# Nanobody mutations at the interface with a bacterial plasmid-related protein

Target, a bacterial plasmid-related protein: MAQAKPNYSKPIFEQSFTINSLQAQRVVDRVFRRTVSALYGIDVILRIIGDENEIDEVEDIISQLIEDCAKAVDNEQARLDKLMESNGIDEVPDYTDPITFNAKISSPQVGQFVGLVRKLDALMISMDTLWLSSVLSNKQRVDGNYAWQQRIIKLARRIIDIEIRARKSAQAKGKEAEVEQAVPSTDDDITEEETDNPTN

Starting nanobody, numbered sequentially like the target: DVQLVESGGGVVQPGGSLRLSCVASGYLSDFLRIGWYRQAPGKEREKVAHILILGSTRYADSAKGRFTISRDESKNTVYLQMNSLRPEDTAAYYCRALSLNDIPPYWGQGTLVTVSS

Modelled complex:
């Protein structure tokens, strides 16, 4: 029997934007929905099992994790911008198969993650531009594209793991029925097939 | 119950160095954040440095450039390397951990650092 979900009025922003790069499209396709679900689940579960100070601390930590990743992307973007400038590159390529990504922003941390996806797309575009301009080799482009895609996927998986562990903590405290009522478990977890053998 | 045991405090002259250790009874991978706070006599406890679960570090302005936080997961230990110590660094230094598996944070017993001529 499916359990009833509470229907509460809650604020959201809906935003629509274009995602050009394959790598950002993969992040959207593979991890975005589950990450947003995890961010919501963390908030709800902590309100069931924690107090206000503990909730604030965990939410601050999650914001810091996302911001640290965003800063790393910004630093690499700045490096690529300088490389493009020093090589006289002032245009970026068109993409053959862009997507329109519609995001429902239900919390500040979701907004941060949406922004991170947009930053990844811009970074991938810069790497592709430098490759097409013969500044980067194909190996440099492919390795860089993959490394940055994987860095964001790893962040998403950590956020999901935080939600899973918060749920286990609630079970240990005898609160599992309350948690299932508020944030029912789903089987929409990320599969392990995207993570090939980490060597090579 | 997680236990945090600090060591490495002592008396040093200005400009000296100390290395503090915090040994945890649990796995470091279970902590969202672990790090160091300090409390000088007559003052409120303040953050010094911490490591987030994914490895990034944060420092108070007073510690930047002089202190380095690090961890060794094989020993379940977090270190605070304190260089160029000043008299205003005199305080009790406490390890604090926020666990994924337990909501209230854990505190160590503290280790005393005295910087004086």
């Amino acid at each position: 029997m499916a359990q009833a979900k509470p229907n509460y009025s809650k604020p959201i922003f809906e935003q629509s934007f274009t995602i050009n790069s394959l790598q950002a499209q993969r992040v959207v396709d593979r991890v975005f929905r589950r990450t947003v679900s995890a961010l919501y689940g963390i908030d709800v579960i902590l309100r069931i099992i924690g107090d206000e100070n503990e909730i604030d601390e965990v939410e601050d930590i999650i914001s810091q994790l996302i911001e640290d990743c965003a800063k790393a992307v910004d630093n690499e973007q700045a490096r690529l911008d300088k490389l493009m400038e020093s090589n006289g590159i002032d245009e970026v390529p068109d993409y053959t198969d862009p997507i329109t990504f519609n995001a429902k922003i239900s919390s500040p941390q979701v907004g941060q993650f949406v922004g991170l996806v947009r930053k990844l797309d811009a970074l991938m575009i810069s790497m592709d531009t430098l490759w097409l301009s013969s500044v980067l080799s194909n190996k440099q482009r492919v390795d860089g594209n993959y490394a940055w895609q994987q860095r964001i996927i790893k962040l998403a998986r950590r956020i999901i793991d935080i939600e899973i562990r918060a749920r286990k903590s609630a079970q240990a405290k005898g609160k599992e029925a309350e948690v299932e009522q508020a944030v029912p478990s789903t089987d929409d977890d990320i599969t392990e097939e995207e993570t090939d053998n980490p060597t090579n | 119950d997680v236990q945090l045991v600090e060591s490495g405090g002592g008396v040093v002259q200005p400009g000296g160095s100390l290395r503090l250790s915090c040994v945890a009874s649990g796995y470091l991978s279970d902590f969202l954040r672990i790090g160091w706070y300090r409390q000088a006599p007559g003052k409120e406890r303040e953050k010094v440095a911490h490591i987030l679960i994914l490895g990034s570090t944060r420092y108070a302005d007073s510690a930047k450039g002089r202190f380095t936080i690090s961890r060794d997961e094989s020993k379940n230990t977090v270190y605070l390397q304190m260089n160029s110590l000043r008299p205003e660094d005199t305080a009790a230094y406490y390890c604090r951990a926020l666990s994924l598996n337990d909501i209230p944070p854990y505190w160590g017993q503290g280790t005393l650092v005295t910087v004086s001529s």

All structures and binding outcomes here were predicted by computer, not measured.

## CDR2 and the middle of CDR3

The first candidate, Leu52→Thr in CDR2, was predicted to bind far worse than the starting design, which remained the incumbent. The leucine had rested against target Gln64 and Leu65. Threonine is shorter, more polar and branched near the backbone, but with no reliable pose for the candidate, the cause was unclear.

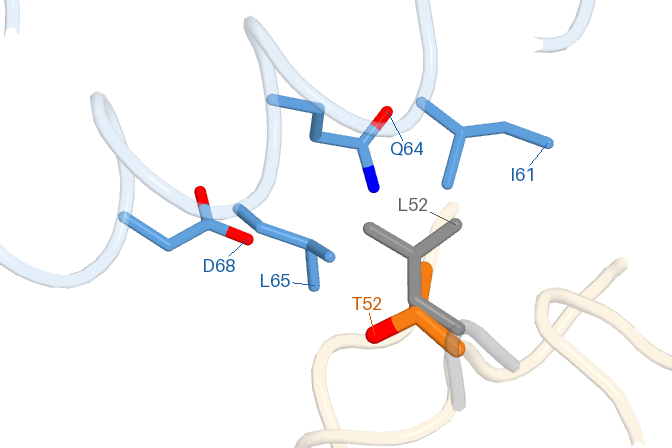
Leu52→Thr near target Ile61, Gln64 and Leu65, with the old side chain gray, the new one orange and target residues blue. Only one of the repeated predictions is pictured each time, with dashes for its possible hydrogen bonds; the description keeps to bonds found in a majority of the models.

In CDR3, Leu100→Met + Asn101→Tyr made modelled binding worse and was discarded. Binder Leu100 had lain against target Ile162 and Arg165, while Asn101 grazed target Arg165 and Ser169. The candidate could not be placed with confidence, and neither mutation could be blamed alone.

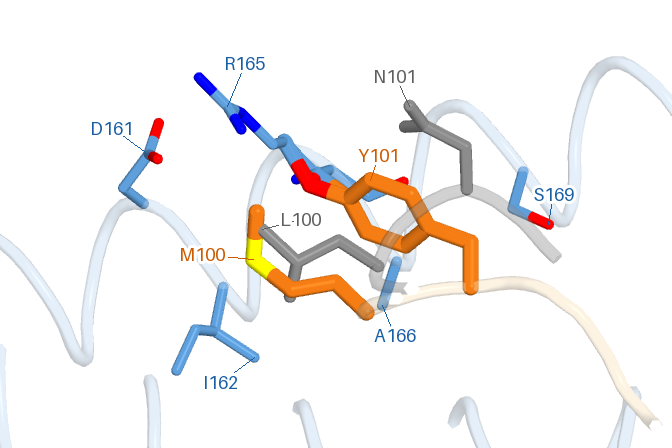
Leu100→Met + Asn101→Tyr near target Ile162, Arg165 and Ser169.

Introducing Ser56→Arg into CDR2 sharply lowered predicted affinity, so serine stayed. It had hydrogen-bonded to target Asp68 at close range. Arginine might seem a natural partner for aspartate, but no dependable pose emerged, possibly because the site lacked room for it.

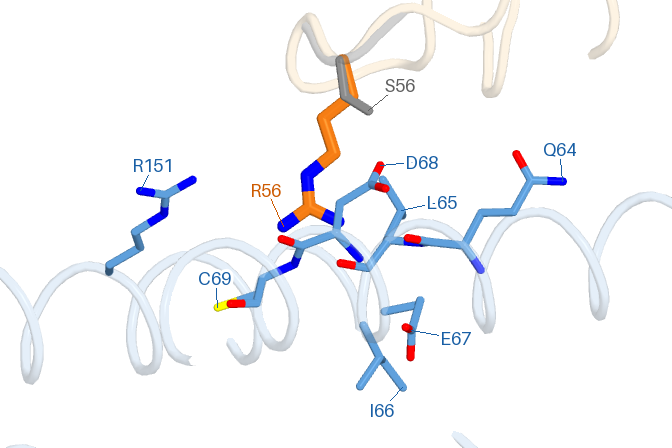
Ser56→Arg laid onto the earlier design's pose, near target Gln64, Glu67 and Asp68.

With Arg58→Ile, also in CDR2, expected affinity fell and the incumbent stood. The arginine had formed a salt bridge with target Asp68. The new pose was uncertain, but isoleucine cannot pair with a carboxylate, which plausibly accounted for the decline.

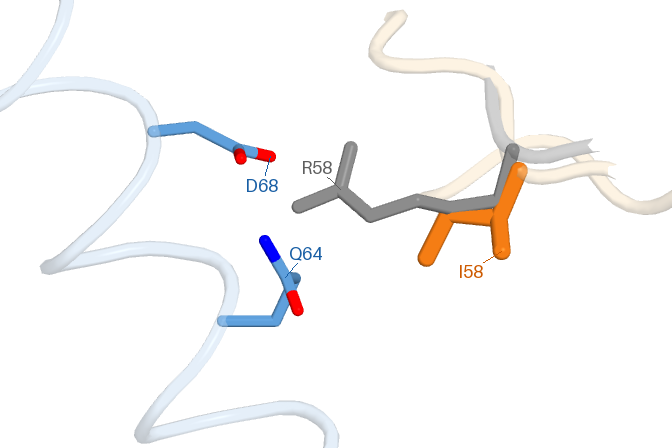
Arg58→Ile near target Gln64 and Asp68.

## The flanks of CDR3 and the charged edge of CDR2

The CDR3 candidate Leu98→Arg + Ile103→Phe was predicted to bind better and became the incumbent. Where leucine had only touched target Glu57, Arg98 formed a salt bridge with it and also reached target Ile61. Phe103 kept isoleucine's contact with target Glu54 and added Ile49 and Lys173, while binder Leu100 gained target Val58. Charge pairing and broader packing may both have contributed.

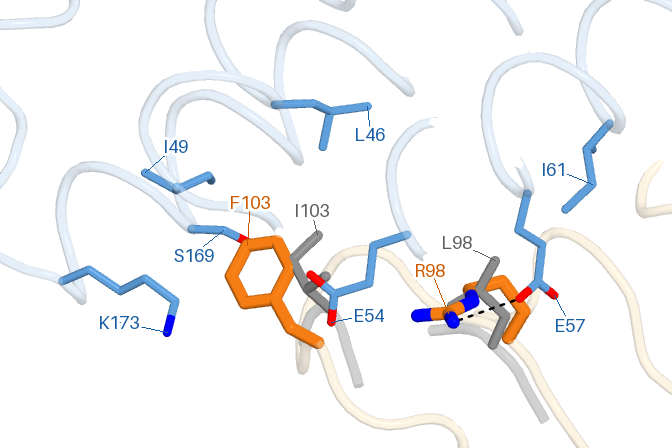
Leu98→Arg + Ile103→Phe near target Ile49, Glu54, Glu57, Ile61 and Lys173.

Leu54→Glu in CDR2 made computed binding far better and was carried forward. The leucine had contacted target Leu65, Lys154 and Leu155. Glutamate kept only Leu65 and sat near the like-charged target Asp68; the bridge from binder Asp30 to target Arg165 and the contact of binder Ile53 with target Leu65 also disappeared. These contacts did not explain the gain, although nearby target Lys154 and Arg158 may have favored an acid.

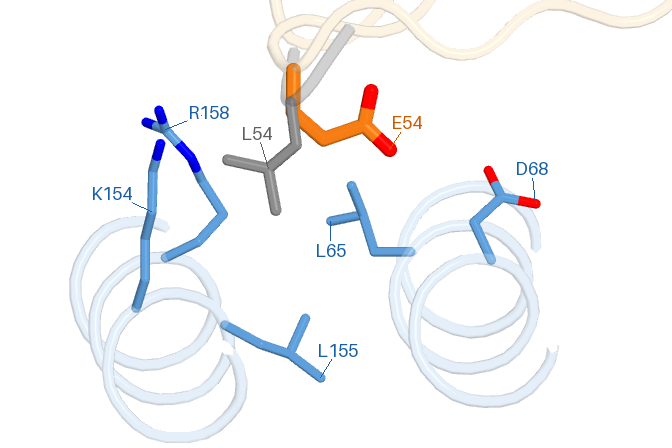
Leu54→Glu near target Leu65, Asp68, Lys154 and Arg158.

Substituting Arg58→Lys lowered predicted affinity and was rejected. In the incumbent, arginine bridged both target Glu67 and Asp68, despite the nearby positive charge of target Lys71. Lysine retained contact with target Gln64 but neither bridge. Charge alone appeared insufficient, perhaps because arginine's longer reach and broad guanidinium group were needed to span two acids.

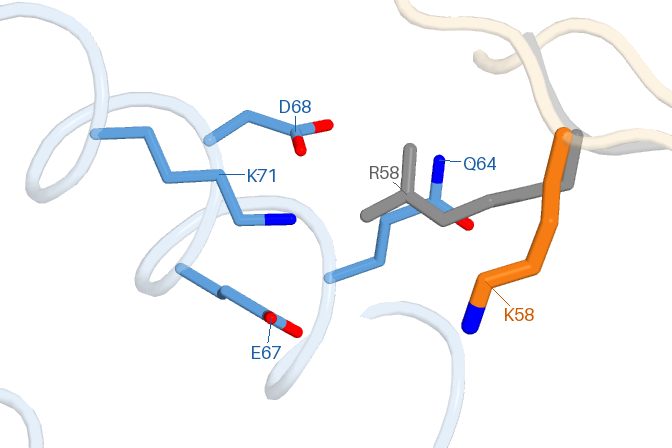
Arg58→Lys near target Gln64, Glu67, Asp68 and Lys71.

When CDR3 carried Pro104→Lys, expected affinity rose, giving a new incumbent. Proline had scarcely reached target Glu54, and lysine lay near the like-charged target Lys173, which offered no direct explanation. Elsewhere, binder Asp30 regained its salt bridge to target Arg165 and binder Asn101 hydrogen-bonded to the same residue, while binder Leu100 lost its contacts with target Ala166 and Ser169. Removing proline's backbone constraint may have let the loop resettle.

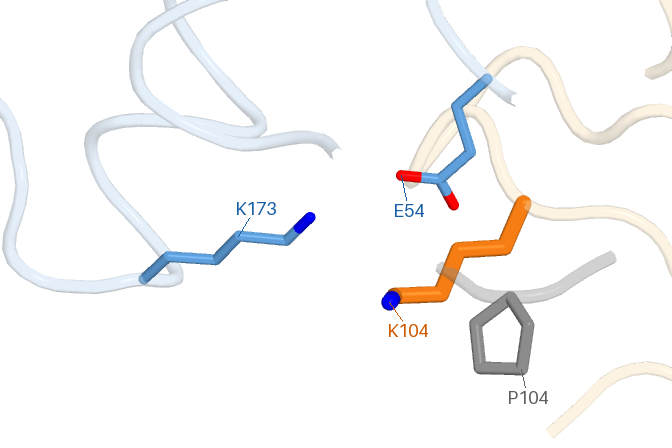
Pro104→Lys near target Glu54 and Lys173.

The Ser56→Gly candidate was predicted to bind better and was adopted. Glycine gave up serine's hydrogen bond and only brushed target Asp68, while binder Leu52 gained contact with target Ile61. Binder Glu54 no longer packed against target Arg158, and Asn101 lost a backbone hydrogen bond to target Ser169. Together with the arginine result, this suggested that a small, flexible residue mattered more here than a bond to the aspartate.

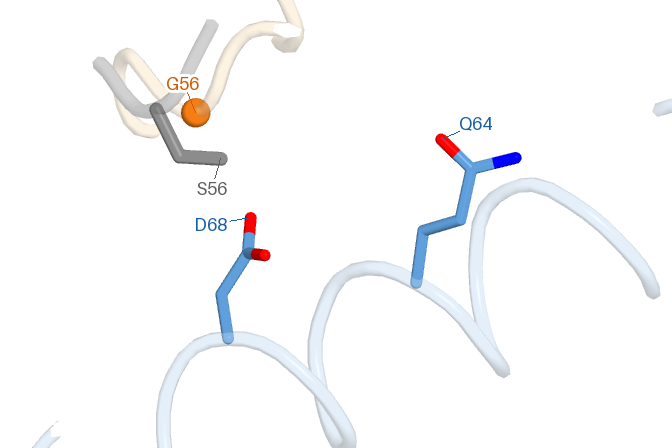
Ser56→Gly near target Gln64 and Asp68.

## Packing against the target helices

Phe103→Arg made modelled binding far worse, and phenylalanine was kept. In the incumbent, its ring nestled among target Leu46, Ile162, Arg165, Ala166 and Ser169. The candidate had no trustworthy pose; a positive charge was probably ill suited to a partly nonpolar site bordered by another arginine.

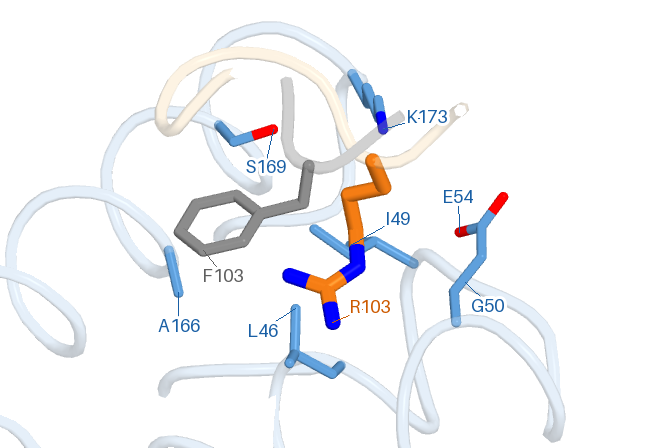
Phe103→Arg laid onto the earlier design's pose, near target Leu46, Ala166, Ser169 and Lys173.

Introducing Leu52→Gly left predicted affinity about the same, and the incumbent was retained. Leucine's contacts with target Ile61, Gln64 and Leu65 vanished, and binder Arg33 exchanged its salt bridge to target Glu57 for a hydrogen bond to target Gln64. Leucine therefore seemed dispensable in this background. The earlier threonine penalty may have reflected that residue's shape or polarity, or the different surrounding sequence.

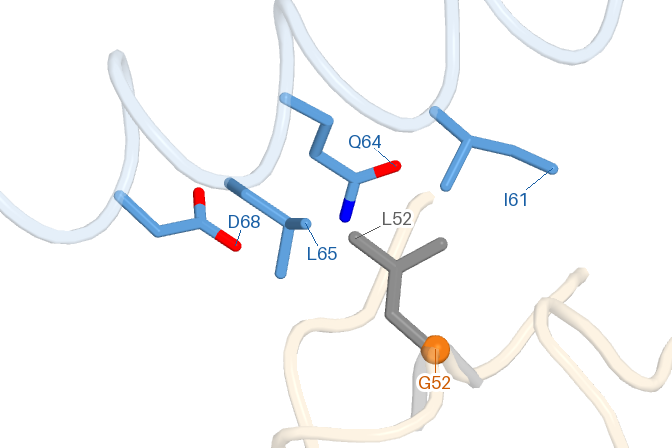
Leu52→Gly near target Ile61, Gln64 and Leu65.

With Arg98→Tyr, expected affinity held roughly steady, and arginine stayed. It had bridged target Glu57 and touched target Glu54 and Ile61, whereas tyrosine lay against target Glu57 and Val58. Aromatic packing may have offset the lost bridge, which was apparently not essential.

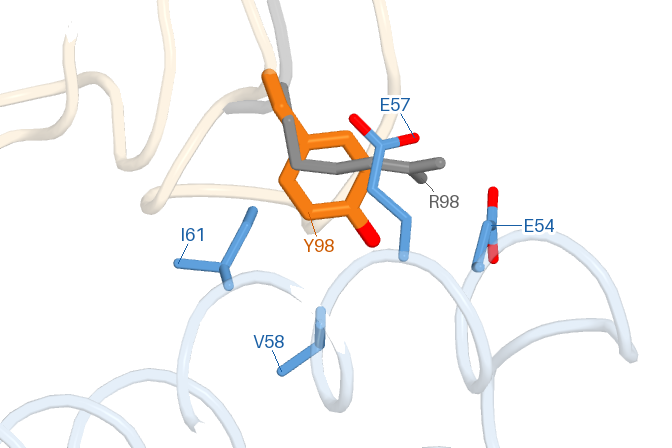
Arg98→Tyr near target Glu54, Glu57, Val58 and Ile61.

The candidate Glu54→Leu + Arg58→Tyr was predicted to bind worse and was dropped. In the incumbent, binder Glu54 formed salt bridges with target Lys154 and Arg158. Leucine packed against both, and against target Leu65 and Leu155, but could not pair with their charges. Tyr58 lost the bridges to target Glu67 and Asp68 and made only marginal contact with target Gln64. Both losses were consistent with the earlier single mutations, though their shares could not be separated.

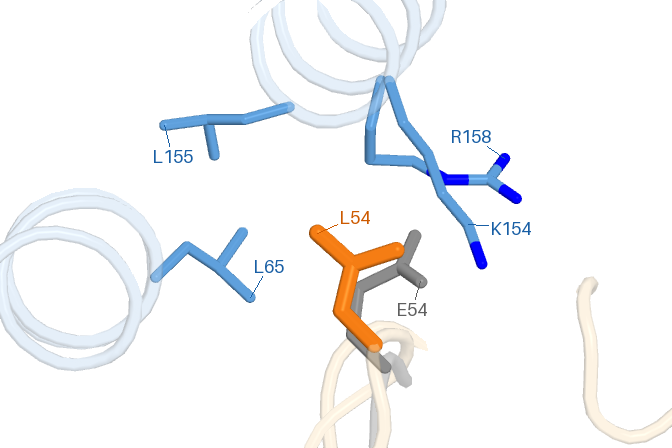
The Glu54→Leu mutation near target Leu65, Lys154, Leu155 and Arg158.

## CDR1 and its neighboring loops

Leu32→Tyr + Gly56→Ser made computed binding far worse and was not kept. In CDR1, Tyr32 preserved leucine's contacts with target Ile61 and Ile162 but lost Val58. Ser56 hydrogen-bonded to target Gln64 and Asp68, yet the salt bridges from binder Asp30 to target Arg165 and from binder Glu54 to target Lys154 broke. The larger, more polar tyrosine may have fitted the nonpolar patch poorly, but the return to serine could also have contributed.

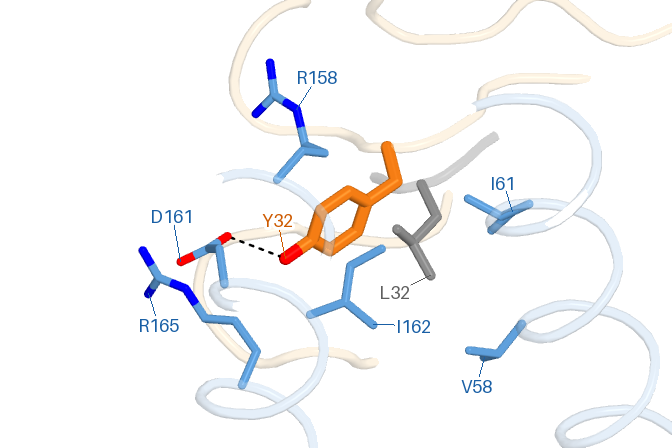
The Leu32→Tyr mutation near target Val58, Ile61 and Ile162.

Introducing Asn101→Gln + Asp102→Trp into CDR3 greatly reduced predicted affinity, leaving the incumbent in place. Gln101 lost asparagine's hydrogen bond to target Arg165 and just reached target Ser169. Trp102 rested on target Ala172, replacing a backbone hydrogen bond to target Lys173. The Asp30 bridge was lost too, as were the contacts of binder Arg98 with target Ile61 and binder Phe103 with target Ile162, suggesting that the pair disturbed the loop's seating.

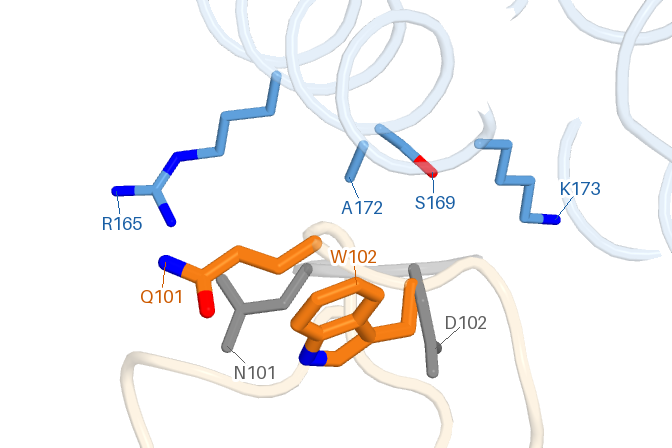
Asn101→Gln + Asp102→Trp near target Arg165, Ser169, Ala172 and Lys173.

With Arg33→Trp + Ile53→Tyr, in CDR1 and CDR2, expected affinity fell, and both were discarded. Trp33 still touched target Glu57 and Ile61 but could not reproduce arginine's salt bridge to that glutamate. Tyr53 only skimmed target Arg158, against which isoleucine had packed. Binder Tyr37 gained a hydrogen bond to target Glu57, but the bridges to target Arg165 and Lys154 disappeared. Either bulky ring might have disrupted the fit.

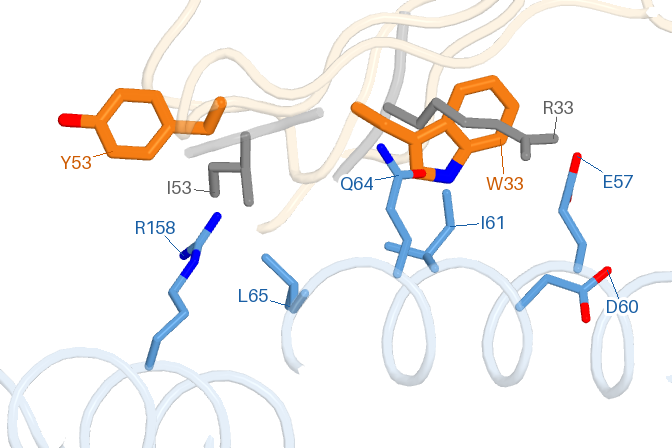
Arg33→Trp + Ile53→Tyr near target Glu57, Ile61 and Arg158.

## CDR3 beside target Ile162 and Arg165

The Phe103→Val candidate was predicted to bind worse and was rejected. Valine lost the ring's contacts, including target Leu46, Ile162 and Ala166, and only lightly touched target Ile49, Glu54 and Lys173. Binder Asp30 and Asn101 also lost their bonds to target Arg165. The site appeared to reward size as well as nonpolar character.

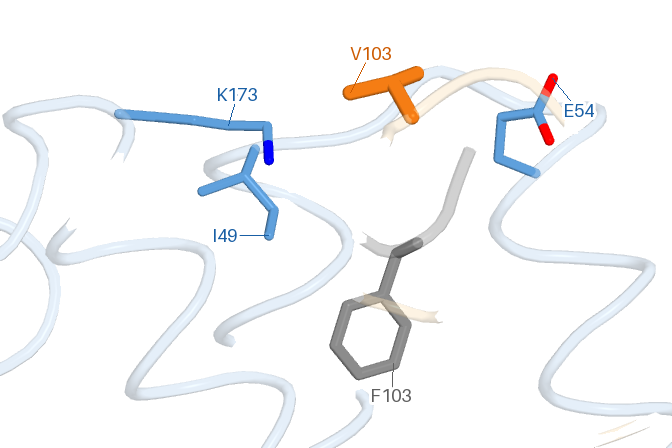
Phe103→Val, with the old binder laid onto the new pose, near target Ile49, Glu54 and Lys173.

Leu100→Tyr made no appreciable difference to modelled binding, so leucine remained. Tyrosine kept the contacts with target Ile162 and Arg165 and added hydrogen bonds to target Arg158 and Asp161. Binder Asp30 lost its bridge to target Arg165, which may have cancelled any gain.

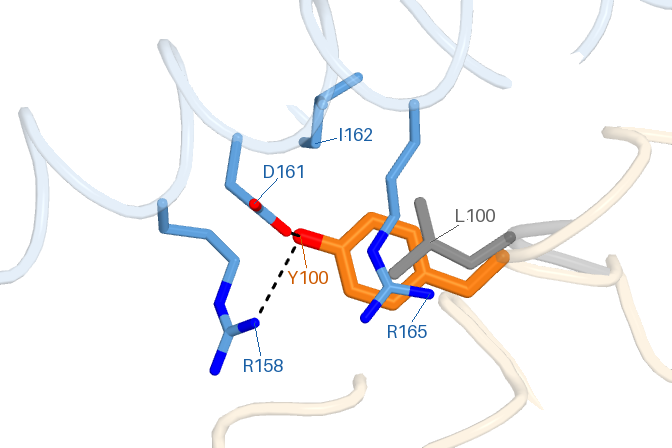
Leu100→Tyr near target Arg158, Asp161, Ile162 and Arg165.

## The resulting interface

The best design carried Leu54→Glu + Ser56→Gly + Leu98→Arg + Ile103→Phe + Pro104→Lys. It had a confidently modelled interface and was predicted to bind far better than the start.

Its sequence: DVQLVESGGGVVQPGGSLRLSCVASGYLSDFLRIGWYRQAPGKEREKVAHILIEGGTRYADSAKGRFTISRDESKNTVYLQMNSLRPEDTAAYYCRARSLNDFKPYWGQGTLVTVSS

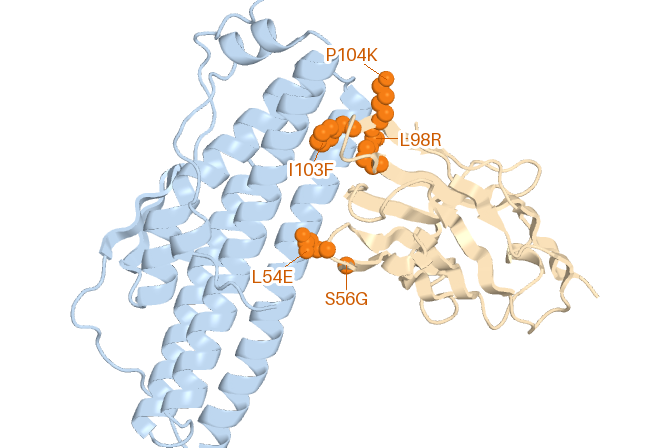
The whole final complex, with the target pale blue, the binder pale orange and side chains differing from the start as orange spheres.

The predictions favored a binder that covered the target's nonpolar helical surface and matched the charges around it. In CDR2, this meant glutamate at 54 facing target Lys154 and Arg158, arginine at 58 spanning target Glu67 and Asp68, and glycine at 56. In CDR3, a large nonpolar ring at 103 suited the site around target Leu46, Ile162 and Ala166, and lysine was preferred to proline at 104, for uncertain reasons.

Binder Leu32 covered target Val58, Ile61 and Ile162; binder Arg33, Arg96 and Arg98 paired with target Glu57; and binder Asp30 and Asn101 engaged target Arg165. The individual importance of most of these was untested. Glycine at 52 and tyrosine at 98 or 100 were each tolerated.

The predictions argued against threonine at 52, arginine at 56, isoleucine or lysine at 58, and arginine or valine at 103. Aromatic replacements at 32, 33, 53, 58, 101 and 102 were also disfavored, although each was tested only alongside another mutation.